Replacing residues in a nanobody against a blue-light sensor

The starting design is a 114-residue nanobody modelled against an FAD-dependent blue-light sensor from Mucilaginibacter auburnensis, with all three CDRs resting on a patch of strands, loops and a helix. Every structure here is computed, and each binding change reflects how a prediction rates the interface, with nothing measured. Numbering runs sequentially along each chain and follows no antibody scheme.

Target: MFPCLKVKPRVFSKDKVLFMADPVNFIIYFSKALNLMTDPELQFLLEQSRRNNMAGNVTGMLLYLEGRFLTNIEGRFMQLLEGPEPEVTKIFNSIKQDDRHDKIILLKQGLLEQRLFDKWSMGFKKIAAGQTGDIPGFFNVDAGFLEQHMRHEQHEVLNFFRSFYTINNEKPFF

Starting nanobody: QVQLVETGGGLVQPGGSLRLSCTASGFTFDFLLMTWYRQAPGKQRELVAVIFSPLGETNYTDSVRGRFTISRDNTKNMVYLQMNSLKPEDTAVYYCNVNSNDSWGQGTQVTVSS

The predicted pose of the binder on its target:
Amino acid sequence: MFPCLKVKPRVFSKDKVLFMADPVNFIIYFSKALNLMTDPELQFLLEQSRRNNMAGNVTGMLLYLEGRFLTNIEGRFMQLLEGPEPEVTKIFNSIKQDDRHDKIILLKQGLLEQRLFDKWSMGFKKIAAGQTGDIPGFFNVDAGFLEQHMRHEQHEVLNFFRSFYTINNEKPFF
Amino acid sequence: QVQLVETGGGLVQPGGSLRLSCTASGFTFDFLLMTWYRQAPGKQRELVAVIFSPLGETNYTDSVRGRFTISRDNTKNMVYLQMNSLKPEDTAVYYCNVNSNDSWGQGTQVTVSS
Repeated sequence: MFPCLKVKPRVFSKDKVLFMADPVNFIIYFSKALNLMTDPELQFLLEQSRRNNMAGNVTGMLLYLEGRFLTNIEGRFMQLLEGPEPEVTKIFNSIKQDDRHDKIILLKQGLLEQRLFDKWSMGFKKIAAGQTGDIPGFFNVDAGFLEQHMRHEQHEVLNFFRSFYTINNEKPFF
Repeated sequence: QVQLVETGGGLVQPGGSLRLSCTASGFTFDFLLMTWYRQAPGKQRELVAVIFSPLGETNYTDSVRGRFTISRDNTKNMVYLQMNSLKPEDTAVYYCNVNSNDSWGQGTQVTVSS
């Protein structure tokens, strides 16, 4: 028989942490492509990312969208990654060193009660090429793109993707 | 070219408040991402706050969360940074940016000292 105070789980809530389902960590970031991505470069990015994310049990979504700034066309990325904290951190550290983009802004990070996506997938929309979503392995970026790839839970973090799509799709051309 | 003009800086006592404004001019897009950065002497420019259009999603660096509020007026191409409970560590030149663009304005100096 011994005093309960020294063994109270609250002081060392490790038992509670051990019995919880593994937390789903997420990040979502925005970045500027250094150059407009060609179809072969998009294919390579897709293949590399799919391999790395699958190996780490990381799911999510990557968008590459082109937009107009005055006389220039520029590319932007937005990606959500979700999965085990060590793997998400490792992949994001690699992303920060990737020379295909810069000016990386971490929009949000945190924990999810459950994953938002069953797999990792990628979509793109280009202006100069005139084509959207026709390359094998990519999803079409249309009004329903997010609902077609998310599980079933709505989450406010997905509004970043909706805003990113809306701005690039609905702006009047000058 | 997009031109960025930051205003509203000044000298303020610890615990005080300032409101920064950023105007963007040139050809008009609705801006997707507006950001505030700051740069103290001898340091790298650091992210302070973001606001993402059109749904108005925001985030902040940990050192300002709960004290600073970013907002925008899409009809005027304006973004604001309300800074409350200012600390000496907030002393810096503050810059706004659009869509992670390469162009920068001159910034506005914020000095927090007693």

The binder's L32, L33, V50 and F52 cover a hydrophobic surface that includes the target's F30, M78, I105, L107, F160 and F164. Its F27 and F29 lie against the target loop at F69 and L70, while CDR3 meets the target's positively charged K32, R76 and K103.

The first mutant combines F27Y and V50A, where F27 touches target L70 and V50 touches target I105. Think of the pair as a predicted downgrade to binding. The nanobody adopts a different pose, with A50 against target F174 and Y27 lacking a stable partner. Losing hydrophobic anchors may be the cause, and the starting design remains the running best.

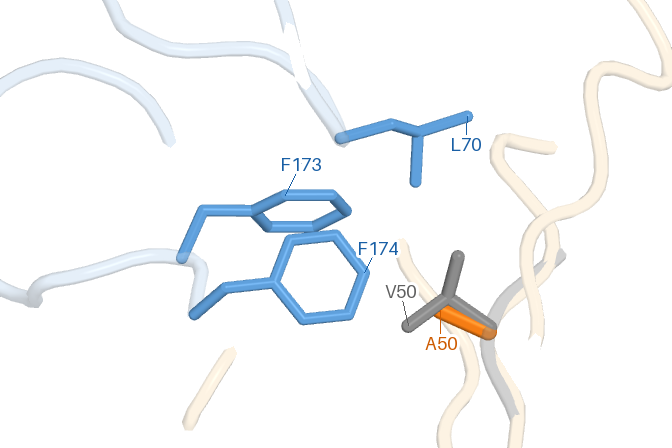
V50A with the old binder overlaid on the new pose near target L70, F173 and F174, showing the old side chain in gray, the new one in orange and target residues in blue. Each close-up shows one of several predicted models, with close polar atoms joined by dashes; a bond that most other predictions lack is treated as absent in the text.

Next come E57L and S100K. E57 rests on target F160, while S100 touches target F30 and K103 and hydrogen-bonds to the K103 backbone. The predicted binding verdict is strongly unfavorable. No reliable pose emerges, so there are no new contacts to read, though a lysine could well be repelled by the nearby positive charges.

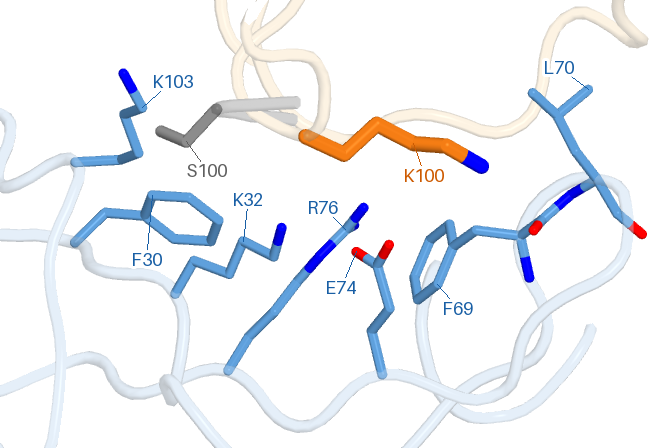
S100K shown with target F30, K32, R76 and K103.

Another mutant pairs N99E with N101G in CDR3. N99 makes a backbone hydrogen bond to target R76, and N101 only grazes target E74 and K103. This variant shows improved predicted binding and becomes the running best. E99 forms a salt bridge with target R76, a backbone hydrogen bond to K32 and a contact with F69, while G101 hardly participates. The binder's D102 loses its bridge to target K32. An acid facing this basic patch is the likeliest explanation, although glycine may also help the loop bend.

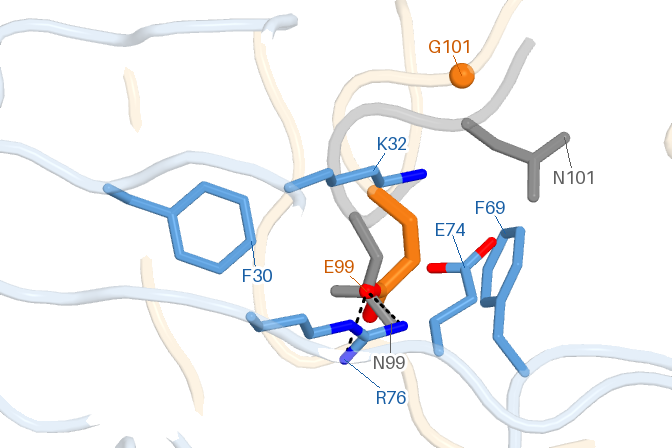
N99E and N101G beside target K32, F69, E74 and R76.

On that background come N59F and S100R. N59 lies against target L107 and hydrogen-bonds to its backbone, and S100 bonds to the backbone of target K103. Think of these as a large downgrade in the prediction. F59 touches target L106 and L107, and R100 touches K103, but both backbone bonds disappear. Extra contact apparently cannot pay for those losses and a positive charge beside lysines.

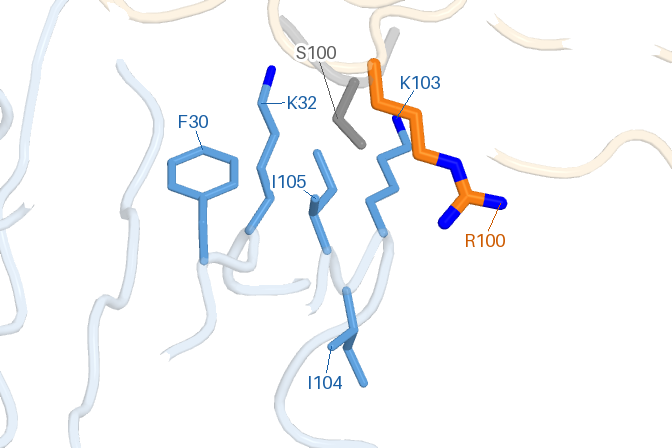
S100R near target F30, K32, K103 and I105.

L55K and D102S follow. L55 touches target N159 and makes a backbone hydrogen bond to S163, and the binder's D102 forms a salt bridge with target K103. For this pair, the computed verdict is unfavorable. K55 only brushes S163, and S102 only brushes K103. Removing an acid from the basic patch is a plausible cost, but the lysine could share the blame.

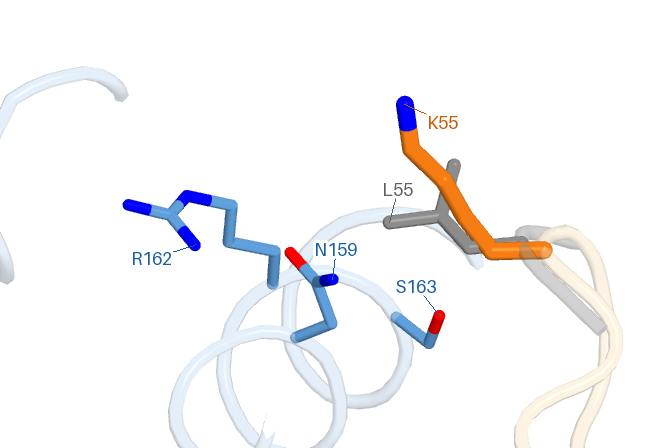
L55K next to target N159, R162 and S163.

The next replacements are F29Y and P54D. F29 now sits on target L70, and P54 lies along the target helix at S163, T166 and I167. The mutant shows reduced predicted binding. Y29 keeps the L70 contact and adds a hydrogen bond to its backbone, but D54 scarcely reaches the helix, and the binder's L55 loses its bond to S163. Proline may supply a shape and nonpolar surface that aspartate cannot.

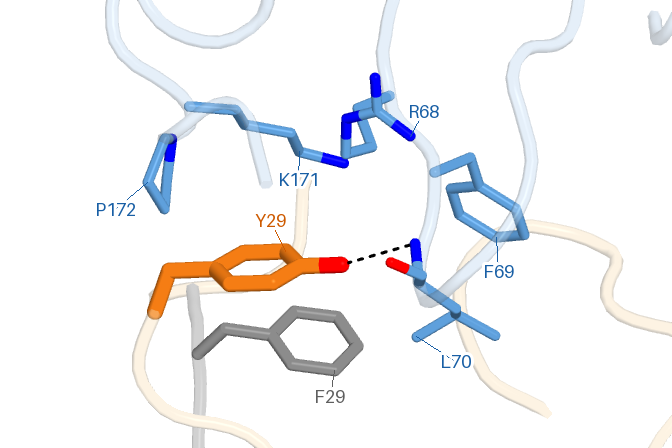
F29Y by target R68, F69, L70 and K171.

E99N with S100T changes the glutamate that bridges to target R76 and the serine bonded to the backbone of target K103. Think of this one as an expected downgrade. N99 keeps only F69 contact and a backbone bond to R76, while T100 touches target F30, K103 and I105 and hydrogen-bonds to R76. Since threonine finds several partners, the missing charge at 99 is the more natural suspect.

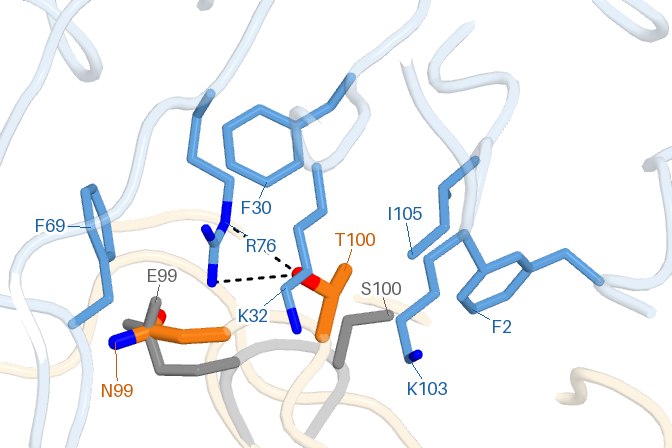
S100T and E99N among target F30, K32, F69, R76, K103 and I105.

S100T also appears with F29L, changing the residues that meet target K103 and L70, respectively. Here the predicted verdict is about neutral, so the running best stands. T100 lies against target K103 and I105. L29 has no lasting contact, but the binder's F31 takes up L70, perhaps compensating. Threonine seems tolerable at 100, which adds to the suspicion of E99N.

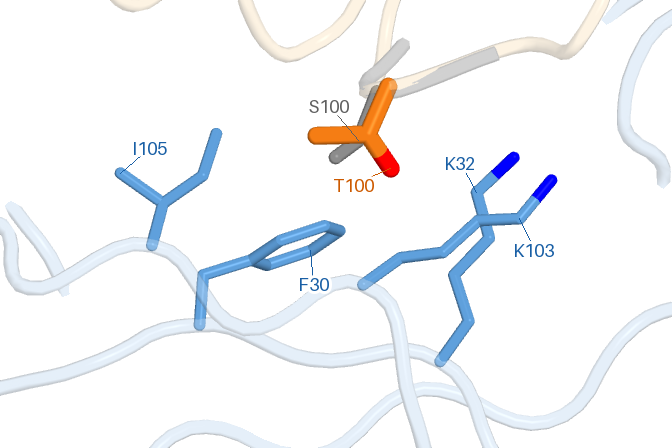
S100T with target F30, K32, K103 and I105.

Now F52E joins S100R. F52 nestles against target M78, L107 and F160, and S100 has its bond to the target K103 backbone. This variant shows sharply reduced binding in the model. The pose changes, with E52 bridging to target R76 and R100 moving to target E170, K171 and F173. A charge probably suits the hydrophobic pocket poorly, though the arginine is suspect too.

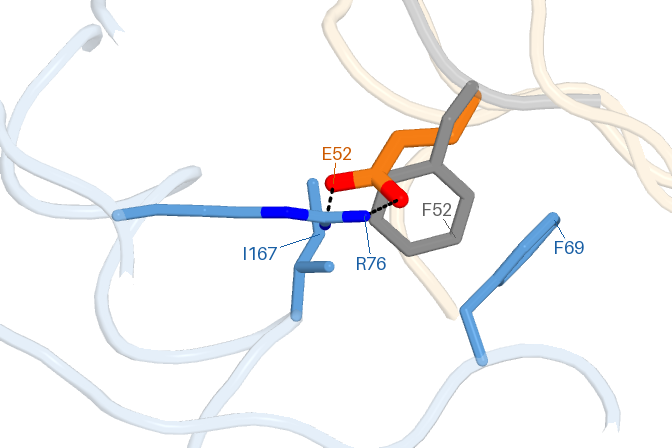
F52E with the old binder overlaid on the new pose, near target F69, R76 and I167.

F29Y is then tried with L32N. F29 contacts target L70, and L32 contacts target F30, F164 and I167. Think of the combination as a predicted upgrade, and it becomes the running best. Y29 spreads across target R68, F69 and L70, with a backbone-to-backbone hydrogen bond to L70. N32 stays against F164 and I167 and bonds to the backbone of target S163. Either could drive the gain, and F29Y's different showing alongside P54D suggests that its partner matters.

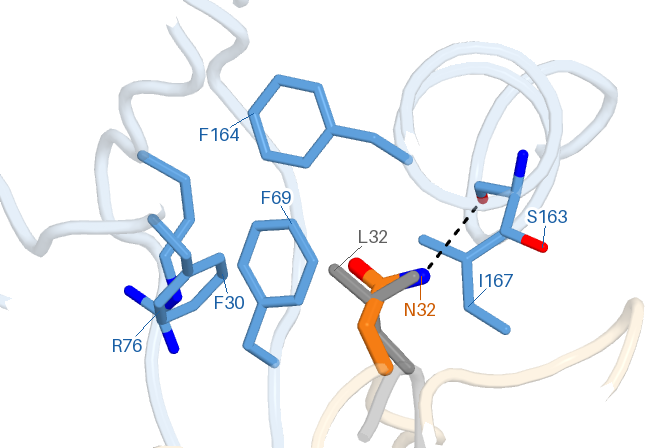
L32N near target F30, S163, F164 and I167.

Y29F and E99N restore two starting residues. Y29 holds the target's R68 to L70 stretch, while E99 touches target F30 and L70, makes a backbone bond to K32 and bridges to R76. The computed verdict is heavily unfavorable. F29 merely skims target K171, N99 has no salt bridge, and the binder's N32 loses its bond to S163. Tyrosine and glutamate appear valuable here, though their shares cannot be separated.

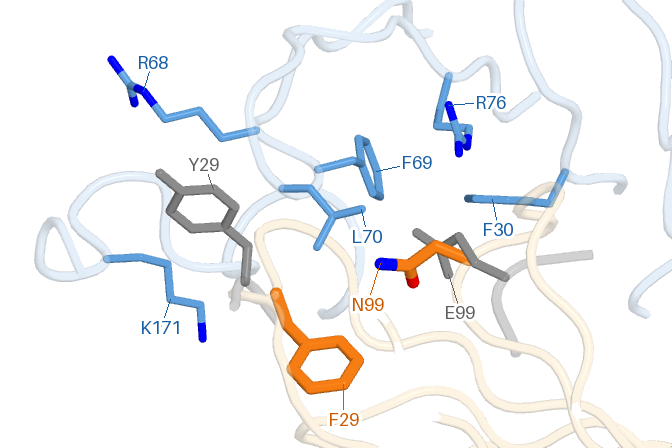
E99N and Y29F around target R68, F69, L70, R76 and K171.

In CDR2, F52W comes with L55S. F52 is surrounded by target F30, M78, L107, F160, S163 and F164, while L55 touches target N159 and bonds through its backbone to S163. The mutant shows improved predicted binding and takes over as the running best. W52 keeps the hydrophobic contacts and hydrogen-bonds to S163, whereas S55 has no consistent partner. The binder's D30 gains a backbone bond to target K171 and its T35 reaches target I105, while its N32 moves from S163 and I167 toward F30. Tryptophan, a larger ring with a hydrogen-bond donor, is the likely contributor, but it is not tested alone.

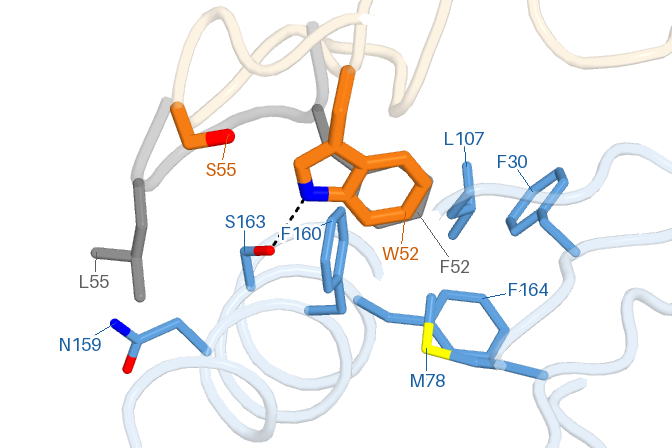
F52W and L55S against target F30, M78, L107, F160, S163 and F164.

T35L and S100Q change residues touching target I105 and K103, respectively. Think of them as roughly neutral for predicted binding, leaving the running best in place. L35 keeps I105, and Q100 adds hydrogen bonds to target R76 and K103. Meanwhile the binder's D30 and E57 approach target E170 and E156, so repulsion between acids may offset the new bonds.

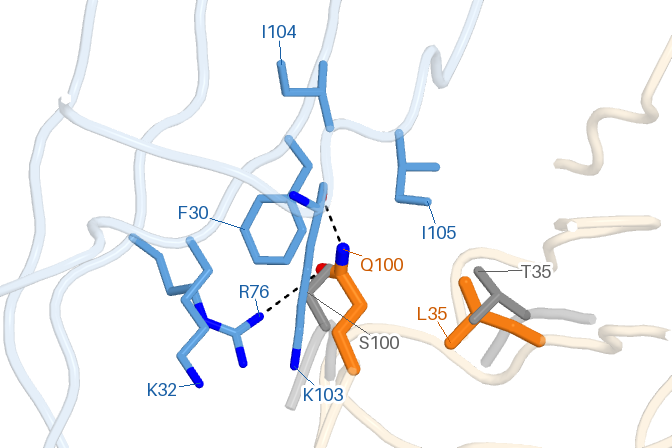
S100Q and T35L beside target R76, K103 and I105.

Y29F is also paired with S100H. Y29 now touches target R68, K171 and P172, and S100 touches target K103. The modelled verdict is very unfavorable. The pose shifts, F29 has no dependable contact, H100 moves onto target I105, and the binder's D30 loses its bond to K171. Both the missing hydroxyl and a rigid ring at 100 could be responsible.

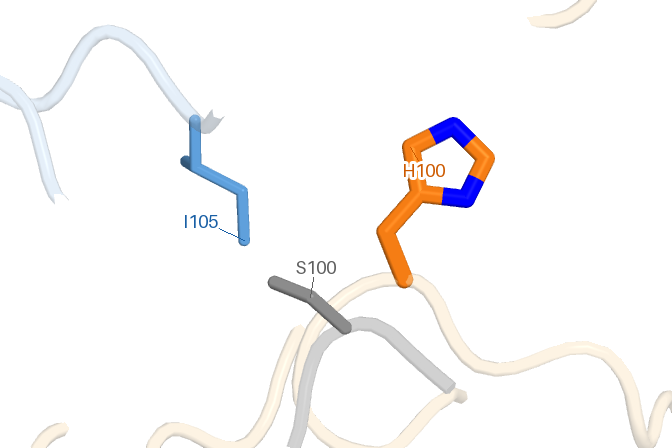
S100H with the old binder overlaid on the new pose, by target I105.

F27Y and E57L alter a ring resting on target L70 and an acid that touches target F160 and bridges to K108. This variant shows reduced predicted binding. Y27 again fails to hold L70, and L57 keeps F160 but gives up K108. The likely costs are a lost nonpolar contact and a lost charge pair.

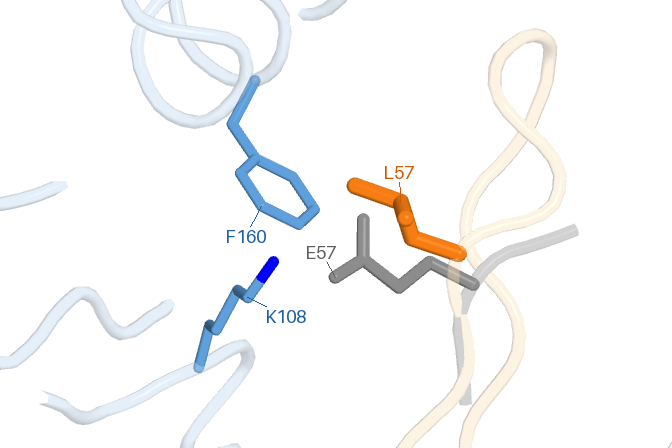
E57L beside target K108 and F160.

The best design overall carries F29Y, L32N, F52W, L55S, N99E and N101G. Its predicted binding is far better than the start's, and its interface is modelled with confidence.

Final nanobody: QVQLVETGGGLVQPGGSLRLSCTASGFTYDFNLMTWYRQAPGKQRELVAVIWSPSGETNYTDSVRGRFTISRDNTKNMVYLQMNSLKPEDTAVYYCNVESGDSWGQGTQVTVSS

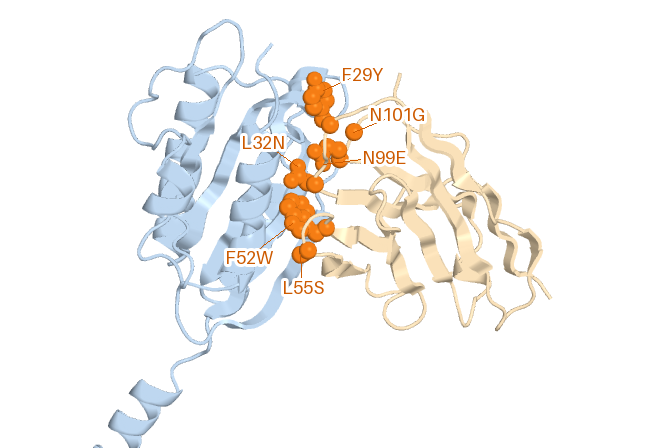
The final complex, with the target in pale blue, the binder in pale orange and side chains that differ from the start as orange spheres.

With every replacement tested in a pair, these preferences remain inferences. The predictions favor a large aromatic at binder position 52, ideally tryptophan, filling the target's F30, M78, L107, F160 and F164 pocket and bonding to S163. Around it they favor nonpolar L33 and V50 on target I105, P54 against the helix, and N59 bonded to the strand backbone. In CDR1 they favor F27 on target L70, Y29 near target R68 and K171, and, together with that tyrosine, N32.

They also favor acids opposite the target's basic residues: binder E57 for K108, binder D102 for K32 and K103, and binder E99 near R76, with its salt bridge going to K171 in the final model. Position 100 appears to accept serine, threonine or glutamine. By the same predictions, avoid lysine, arginine or histidine there, a charge at 52 or 54, and removal of those acids.